# Tuning a nanobody against an acyl carrier-related protein

The target is the peptide maturation system acyl carrier-related protein of Ruminiclostridium cellobioparum, possibly just one domain of it.

Target sequence: MKNILSRQSVNEKLSNIFINRFGLDLETVANEDFDRHLLGNVFRLAPRDLVYIYMDIEREFGVSIPDEAVTSGALATINGTIDLICSQLYKIEQDAV

Starting binder, a 118-residue nanobody: EVQLVESGGGLVQAGGSLRLSCAASGSTLSRPLMRWYRQAPGKQRELVASIFDDGSTSYVDSVKGRFTISRDNAENTLYLQMNSLKPEDTAVYYCWDLAAGGGLYLYWGQGTQVTVSS

Predicted structure:
């Protein structure tokens, strides 16, 4: 049974985005690093890479990322990104009922 | 700090053409993704077209074949060429910039009105 509101399902799809863009499988990332800044020394992504993640999220999950999420830095960490996606999917489910 | 200023809007008869411009100013290191959005009265803002810094583009289905997004790196300007305009294209058109530097920065223009009369 497919559950698009499942945090685990979001993690798996996000991992595919990271694999396709950066060759980074989130299953190989230590749990404490899920809160590390993606632009920092552990992941060393460029700000441009976060734009690619932004686009892939909107396309793959069918969500609109609010401006406030971008400017508040939600996409700066893996956990922030997962939280954002789950929040937007929840809003879509509530509006569809 | 980036400022986006749109121009080129106005009143045009159906079947006509307009070219919108969006001049970007400020010390932004890169502009990997720029977009045009539009908002008709009483409706939600909708994405019209996107352009990446590598020149690739995408469009909403309702404008494909009629609108062309482009950018001029030398003038730091985004364009929207709008041909075969329809009354349904009447809206305020907004420039949008997701800029990358020491982080992500999102900017909107003030908008330019496009009115298509039948």
């Amino acid at each position: 049974m497919k559950n698009i509101l499942s945090r685990q399902s979001v993690n798996e799809k996000l991992s595919n985005i990271f694999i396709n863009r950066f060759g980074l499988d989130l299953e190989t990332v230590a749990n404490e690093d899920f809160d590390r800044h993606l632009l920092g020394n552990v992941f060393r992504l460029a700000p441009r890479d976060l734009v690619y993640i932004y686009m892939d999220i909107e396309r793959e999950f069918g969500v609109s990322i609010p401006d406030e999420a971008v400017t508040s830095g939600a996409l700066a960490t893996i956990n922030g990104t997962i939280d954002l996606i789950c929040s937007q999917l929840y809003k879509i489910e509530q509006d569809a009922v | 700090e980036v400022q986006l200023v749109e121009s080129g809007g106005g009143l045009v008869q159906a079947g006509g053409s307009l070219r919108l411009s969006c001049a970007a100013s400020g010390s932004t290191l890169s502009r990997p993704l720029m977009r045009w959005y539009r908002q008709a009265p009483g409706k939600q803002r909708e994405l019209v077209a996107s352009i990446f810094d590598d020149g690739s583009t995408s469009y909403v289905d309702s404008v494909k074949g009629r609108f062309t997004i482009s950018r001029d790196n030398a003038e730091n300007t985004l364009y929207l060429q709008m041909n075969s305009l329809k009354p349904e294209d009447t809206a305020v058109y907004y420039c949008w910039d997701l800029a990358a530097g020491g982080g992500l920065y999102l900017y909107w223009g003030q908008g330019t009105q496009v009115t298509v009369s039948s």

The site is mostly helical, spanning the target's Pro47, Arg48, Leu50, Val51, Tyr52, Tyr54, Met55, Glu58, Asp67, Val70 and Leu75, with His37 and Leu39 in loops. Numbering is sequential along each chain and follows no antibody scheme.

All the structures and binding outcomes here are computed, and none has been measured. Each round alters the working design, the best binder so far.

## Round 1: R35H

Should R35H be a priority when choosing binders to make? No, predicted binding falls sharply. The binder's Arg35, in CDR1, forms a salt bridge with the target's Glu58. The variant has no reliable pose, but histidine, shorter and mostly uncharged, probably cannot sustain that pairing.

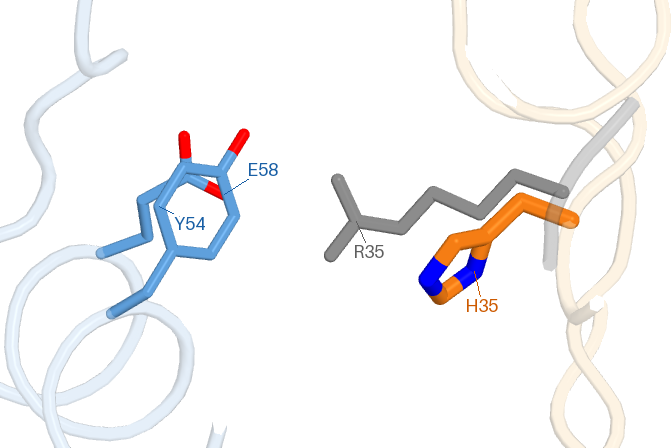
R35H laid onto the earlier pose, with the old side chain gray, the new one orange and the target's Tyr54 and Glu58 blue. These views use one predicted model apiece and draw its polar contacts as dashes; the text counts only contacts that most of the models share.

## Round 2: L106E

Would the L106E variant bind less well than the working design? Yes, far less well, by prediction. The binder's Leu106, in CDR3, rests against the target's Asp67. Glutamate would put one negative charge beside another, which may be why no convincing complex emerges.

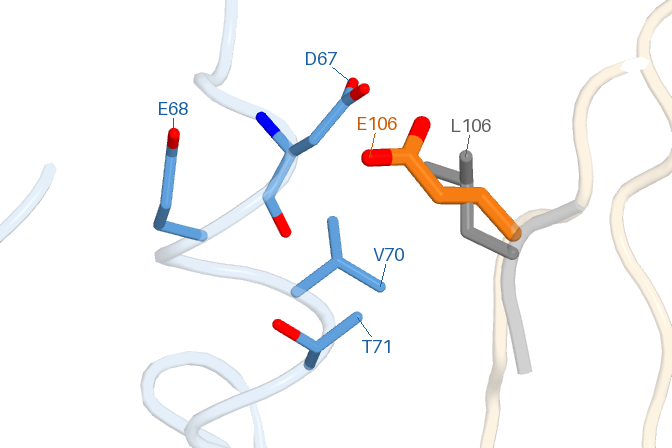
L106E overlaid on the earlier pose near the target's Asp67, Glu68, Val70 and Thr71.

## Round 3: L98N

If we introduce L98N, does binding go down? Yes, it is predicted to drop steeply. The binder's Leu98, in CDR3, lies against the target's Val51 and Tyr54. Asparagine is similar in size but polar, and this greasy patch probably offers little to replace the water its amide would give up. The variant's placement is uncertain.

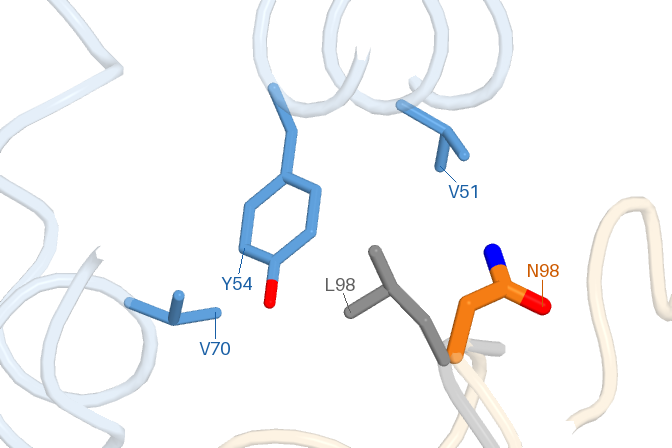
L98N overlaid on the earlier pose beside the target's Val51, Tyr54 and Val70.

## Round 4: L33V

Should L33V go into affinity maturation? No, it seems to undermine predicted binding. The binder's Leu33, in CDR1, touches the target's Val51 and Met55. Valine stays hydrophobic but is shorter and branches next to the backbone, so it may fit poorly, though no dependable pose confirms this.

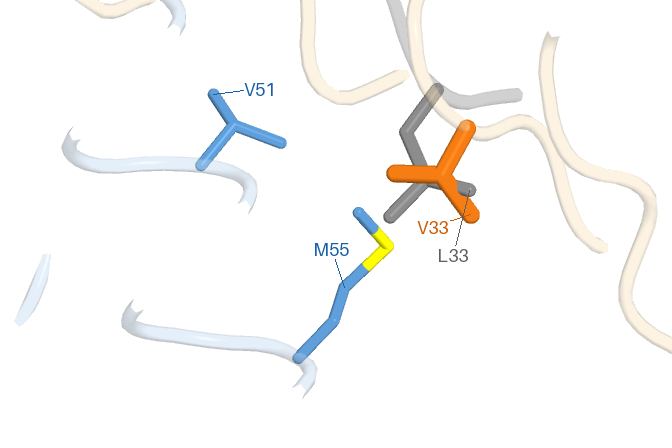
L33V with the target's Val51 and Met55.

## Round 5: F52W/G101V

Would F52W/G101V help or hurt the interaction? It is predicted to hurt. The binder's Phe52, in CDR2, leans on the target's Met55, while its Gly101, in CDR3, only grazes the target's Pro47. Tryptophan might crowd the methionine, or valine might restrict the loop. The pose is unresolved, and neither swap can be singled out.

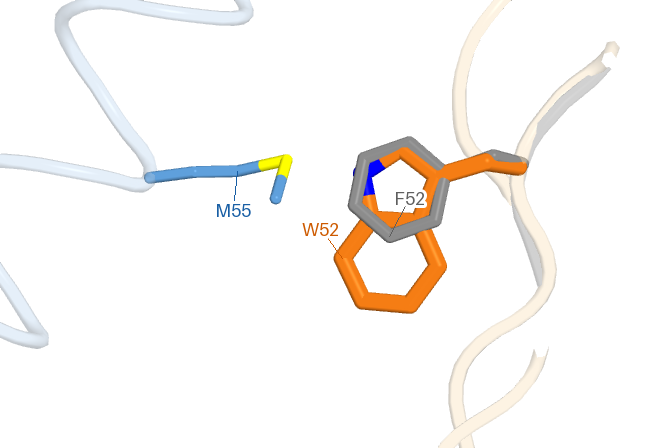
F52W overlaid on the earlier pose beside the target's Met55.

## Round 6: L104Y

Does L104Y deserve priority? No, computed binding falls a long way. The binder's Leu104, in CDR3, nestles against the target's Leu50 and Val70. A rigid ring with a polar tip plausibly suits these aliphatic neighbours badly, and the variant finds no firm placement.

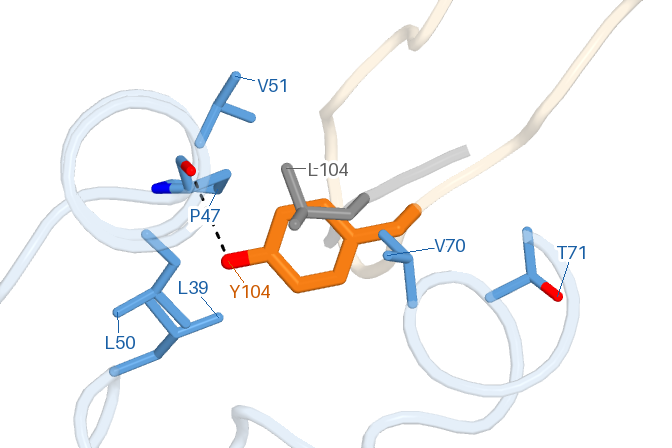
L104Y among the target's Leu39, Pro47, Leu50, Val51, Val70 and Thr71.

## Round 7: P32Y/G101Y

Would P32Y/G101Y bind less well than the working design? No, it is predicted to bind better, and both swaps are carried forward. In the binder's CDR1, Tyr32 meets the target's Arg48 and Val51 as proline did, perhaps covering them with a broader surface. The binder's Tyr101, like the glycine, hardly reaches the target's Pro47.

Elsewhere, the binder's framework Trp108, hydrogen-bonded to the target's Asp67 from the start, now presses against it, while the binder's Leu33 loses touch with the target's Val51. The gain cannot be assigned to either tyrosine alone.

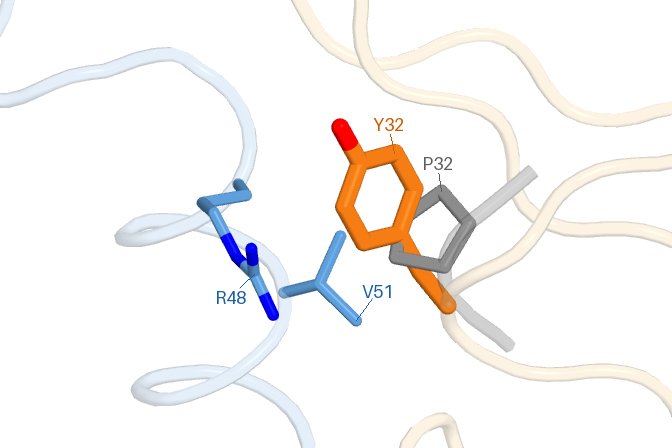
P32Y with the target's Arg48 and Val51.

## Round 8: D53L/L98S

With D53L/L98S, does binding go down? Yes, it plunges in the prediction, leaving no trustworthy pose. The binder's Asp53, in CDR2, began in a salt bridge with the target's Arg48, and now sits against the target's Tyr52 and hydrogen-bonds to it. Leucine cannot make that bond, and serine at binder position 98 offers little cover for the target's Val51 and Tyr54. Either loss could be responsible.

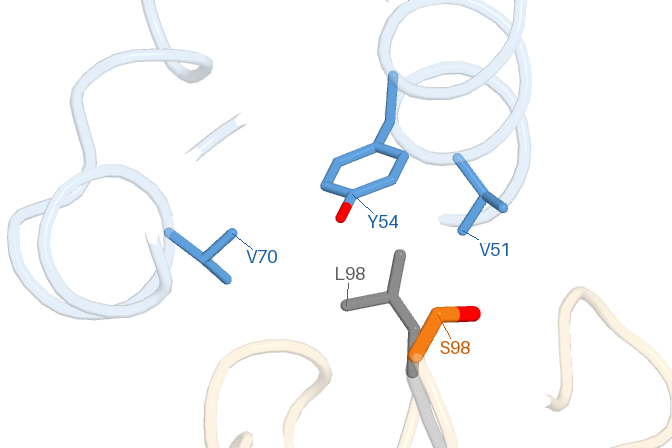
L98S overlaid on the earlier pose by the target's Val51, Tyr54 and Val70.

## Round 9: Y101F/L104T

Is Y101F/L104T worth taking into maturation? No, it appears to undermine predicted binding severely. The binder's Tyr101 only skims the target's Pro47, whereas its Leu104 now contacts the target's Leu50, Val51, Val70 and Leu75. Small, polar threonine is thus the likelier cause, though the swaps come together and the new pose is unclear.

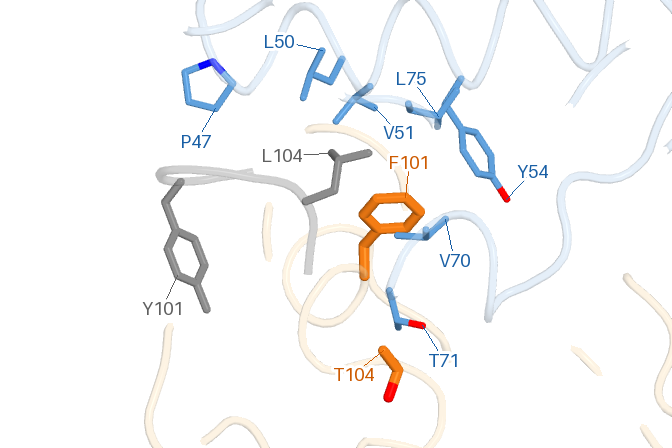
Y101F/L104T overlaid on the earlier pose, with target residues including Pro47, Leu50, Val51, Val70 and Leu75.

## Round 10: D53S

Would D53S help or hurt? It hurts badly in the model, which yields no secure pose. The binder's Asp53 hydrogen-bonds to the target's Tyr52. Serine can form hydrogen bonds too, but it is shorter and neutral, suggesting that the carboxylate's reach or charge matters.

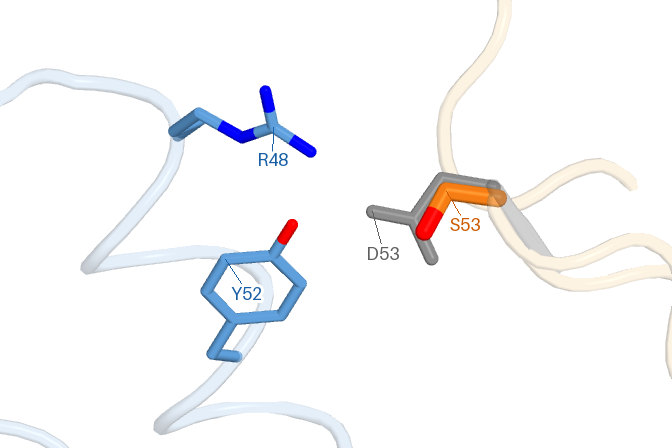
D53S overlaid on the earlier pose near the target's Arg48 and Tyr52.

## Round 11: F52G/L98S

Should we prioritize F52G/L98S? No, expected binding falls heavily, and the complex is poorly defined. Glycine removes the binder's ring from the target's Met55, while serine replaces the leucine on the target's Val51 and Tyr54. Two hydrophobic contacts are probably lost at once, and their costs cannot be separated.

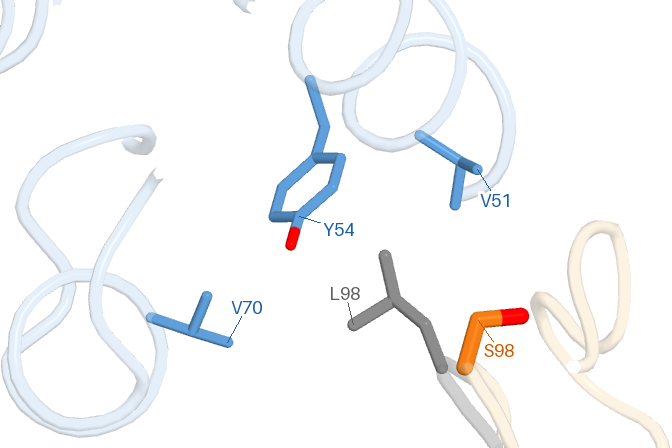
L98S overlaid on the earlier pose next to the target's Val51, Tyr54 and Val70.

## Round 12: F52M

Would the F52M variant bind less well? No, its predicted binding is better, and the swap joins the working design. The binder's Met52 lies on the target's Met55 just as phenylalanine did, while the binder's Leu104 slips away from the target's Val70. These contacts do not explain the gain, although a flexible side chain may settle more comfortably than a ring.

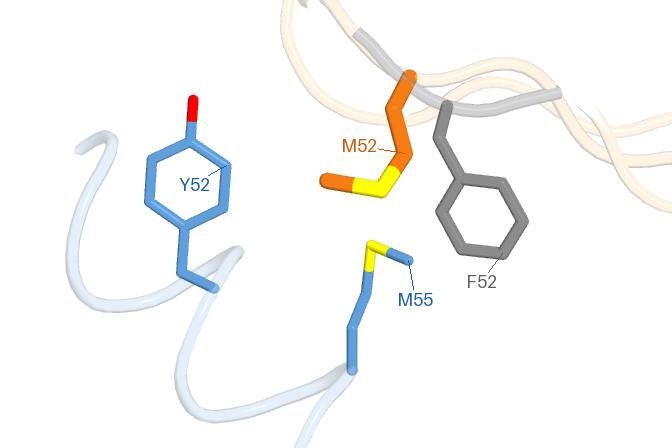
F52M with the target's Tyr52 and Met55.

## Round 13: Y101F

If we make Y101F alone, does binding go down? No, it holds about steady in the prediction, and the working design keeps tyrosine. Either ring at binder position 101 merely brushes the target's Pro47, so the hydroxyl seems dispensable. The binder's Leu104 regains the target's Val70 without evident benefit. This points further to L104T as the trouble in round 9, albeit in a slightly different design.

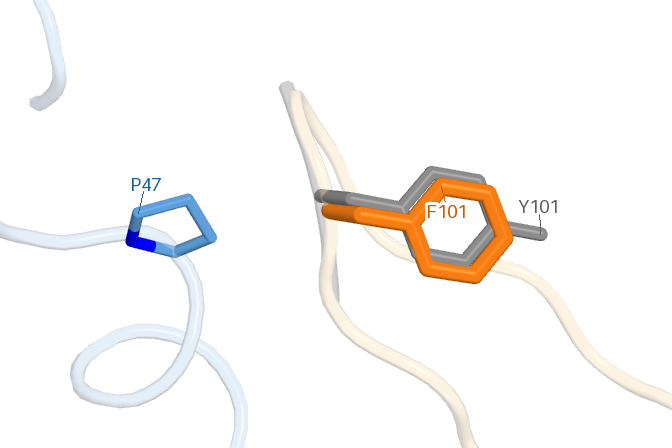
Y101F with the target's Pro47.

## Round 14: L104H

Should L104H advance to maturation? No, it seems to weaken predicted binding greatly. The binder's Leu104 currently sits among the target's Leu50, Val51 and Leu75. Histidine would bring polar ring nitrogens into this oily hollow, a likely mismatch, and the variant has no settled pose.

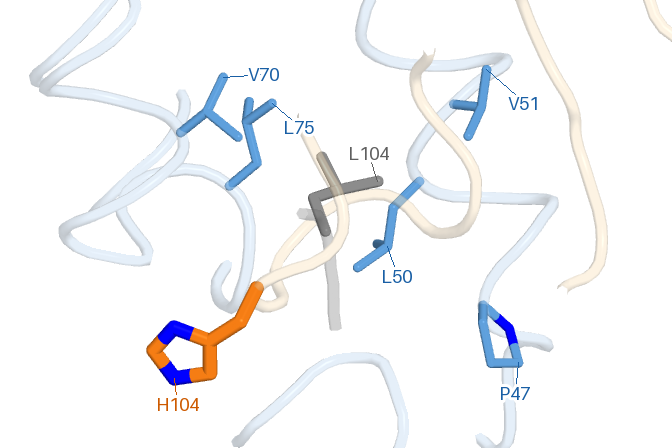
L104H overlaid on the earlier pose among the target's Pro47, Leu50, Val51, Val70 and Leu75.

## Round 15: L33I/Y101F

Does L33I/Y101F help or hurt? It is expected to hurt a great deal. Since Y101F alone changes little, suspicion falls on replacing the binder's Leu33, which now contacts the target's Tyr54 and Met55. Isoleucine matches leucine in size but branches near the backbone, like valine in round 4. Shape therefore seems to matter, though there is no reliable pose to inspect.

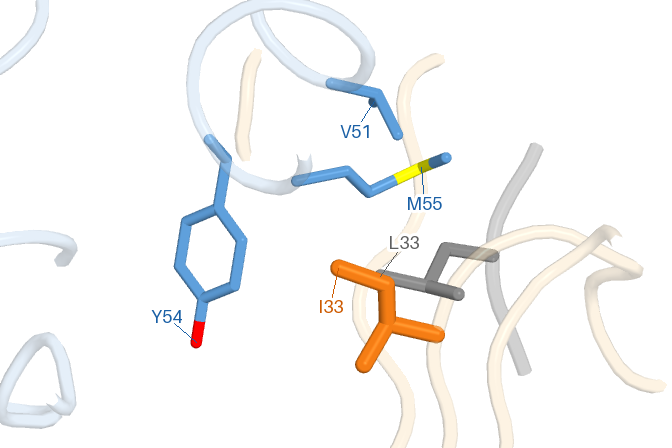
L33I with the target's Val51, Tyr54 and Met55.

## Round 16: D53V/L98W

Is D53V/L98W one to make early? No, modelled binding falls sharply, and the pose becomes uncertain. Valine at binder position 53 cannot keep the hydrogen bond to the target's Tyr52, and tryptophan at 98 may be too bulky against the target's Val51 and Tyr54. Losing the aspartate could suffice, so this says little about tryptophan itself.

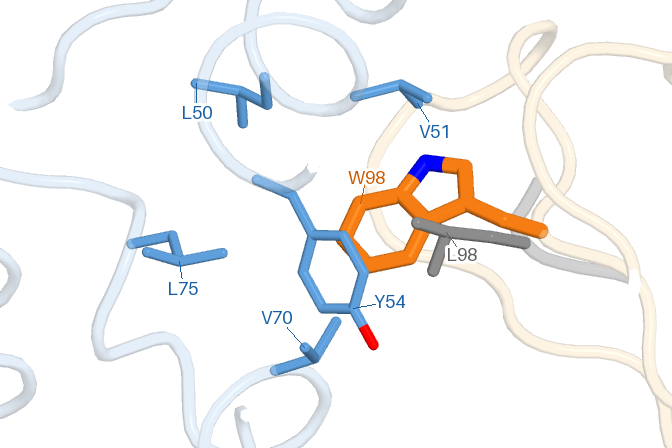
L98W with the target's Leu50, Val51, Tyr54, Val70 and Leu75.

## Round 17: D53Y

Would D53Y bind less well than the working design? Yes, much less well in the prediction, with no credible placement. A large neutral ring replaces the binder's carboxylate that hydrogen-bonds to the target's Tyr52. As with serine, a hydroxyl appears to be no substitute for the acid.

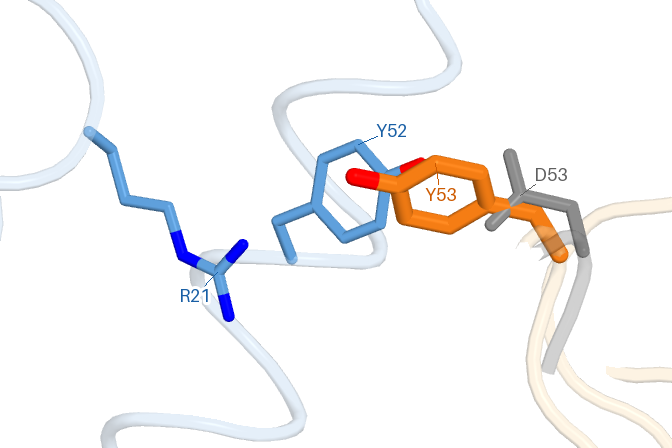
D53Y overlaid on the earlier pose near the target's Arg21 and Tyr52.

## Round 18: A100M/L104M

With A100M/L104M, does binding go down? Yes, predicted binding drops steeply. In the binder's CDR3, Met100 keeps alanine's contact with the target's Pro47 and adds Leu50. The binder's Met104 retains the target's Leu50 and Leu75, trading Val51 for Tyr54 and Val70. Meanwhile, the binder's Asp53 leaves the target's Tyr52 for a salt bridge with Arg48.

These contacts do not account for the loss. Two longer side chains may crowd the same space, but neither is tested alone.

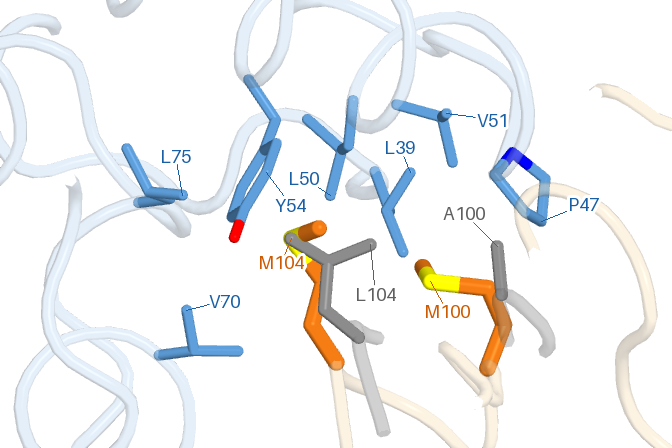
A100M/L104M with target residues including Pro47, Leu50, Val51, Tyr54, Val70 and Leu75.

## Round 19: G102D

Should G102D go into affinity maturation? Yes, it seems to boost predicted binding, and it is kept. The binder's Gly102, in CDR3, lightly touches the target's Leu39 and Pro47, and aspartate makes equally faint contact with the target's His37 and Leu39. So little contact leaves the gain unexplained, though aspartate might steady the loop or suit the nearby histidine.

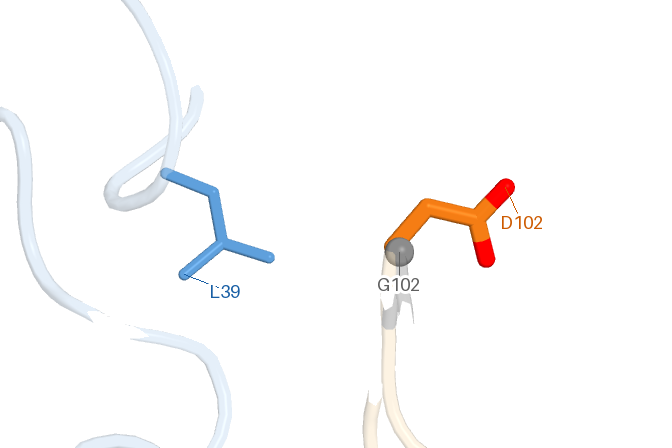
G102D with the target's Leu39.

## What this target wants from a binder

The best design combines P32Y/F52M/G101Y/G102D. It is predicted to bind far better than the starting nanobody, with moderate confidence in the modelled interface.

Its sequence: EVQLVESGGGLVQAGGSLRLSCAASGSTLSRYLMRWYRQAPGKQRELVASIMDDGSTSYVDSVKGRFTISRDNAENTLYLQMNSLKPEDTAVYYCWDLAAYDGLYLYWGQGTQVTVSS

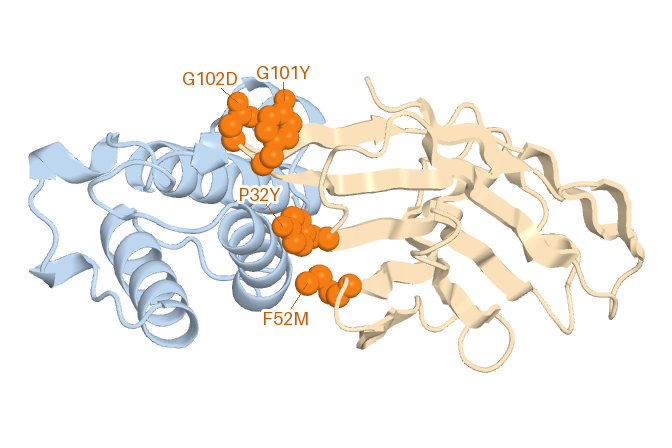
The final complex, with the target pale blue, the binder pale orange and the side chains that differ from the start as orange spheres.

The predictions favor a hydrophobic centre of closely matched shape. Keep the binder's Leu33 on the target's Val51, Tyr54 and Met55, its Leu98 on Val51 and Tyr54, and its Leu104 on Leu50, Val51 and Leu75. Methionine is preferred at binder position 52, where it ends up against the target's Tyr52 and Met55.

Around that centre, they favor complementary charges: the binder's Arg35 with the target's Glu58, and its Asp53 with the target's Arg48 or, in some poses, Tyr52. The binder's Trp96 on the target's Tyr54 and its Trp108 on Asp67 also contribute contacts, but neither is varied.

The gains come from the binder's Tyr32 and Tyr101 as a pair, from Met52 and from Asp102, with phenylalanine about as good at 101. The predictions argue against branching near the backbone at binder position 33, polar residues at 98, rings or polar groups at 104, paired methionines at 100 and 104, and giving up the charge at 35 or 53. They also favor keeping the binder's Leu106, rather than an acid, opposite the target's Asp67.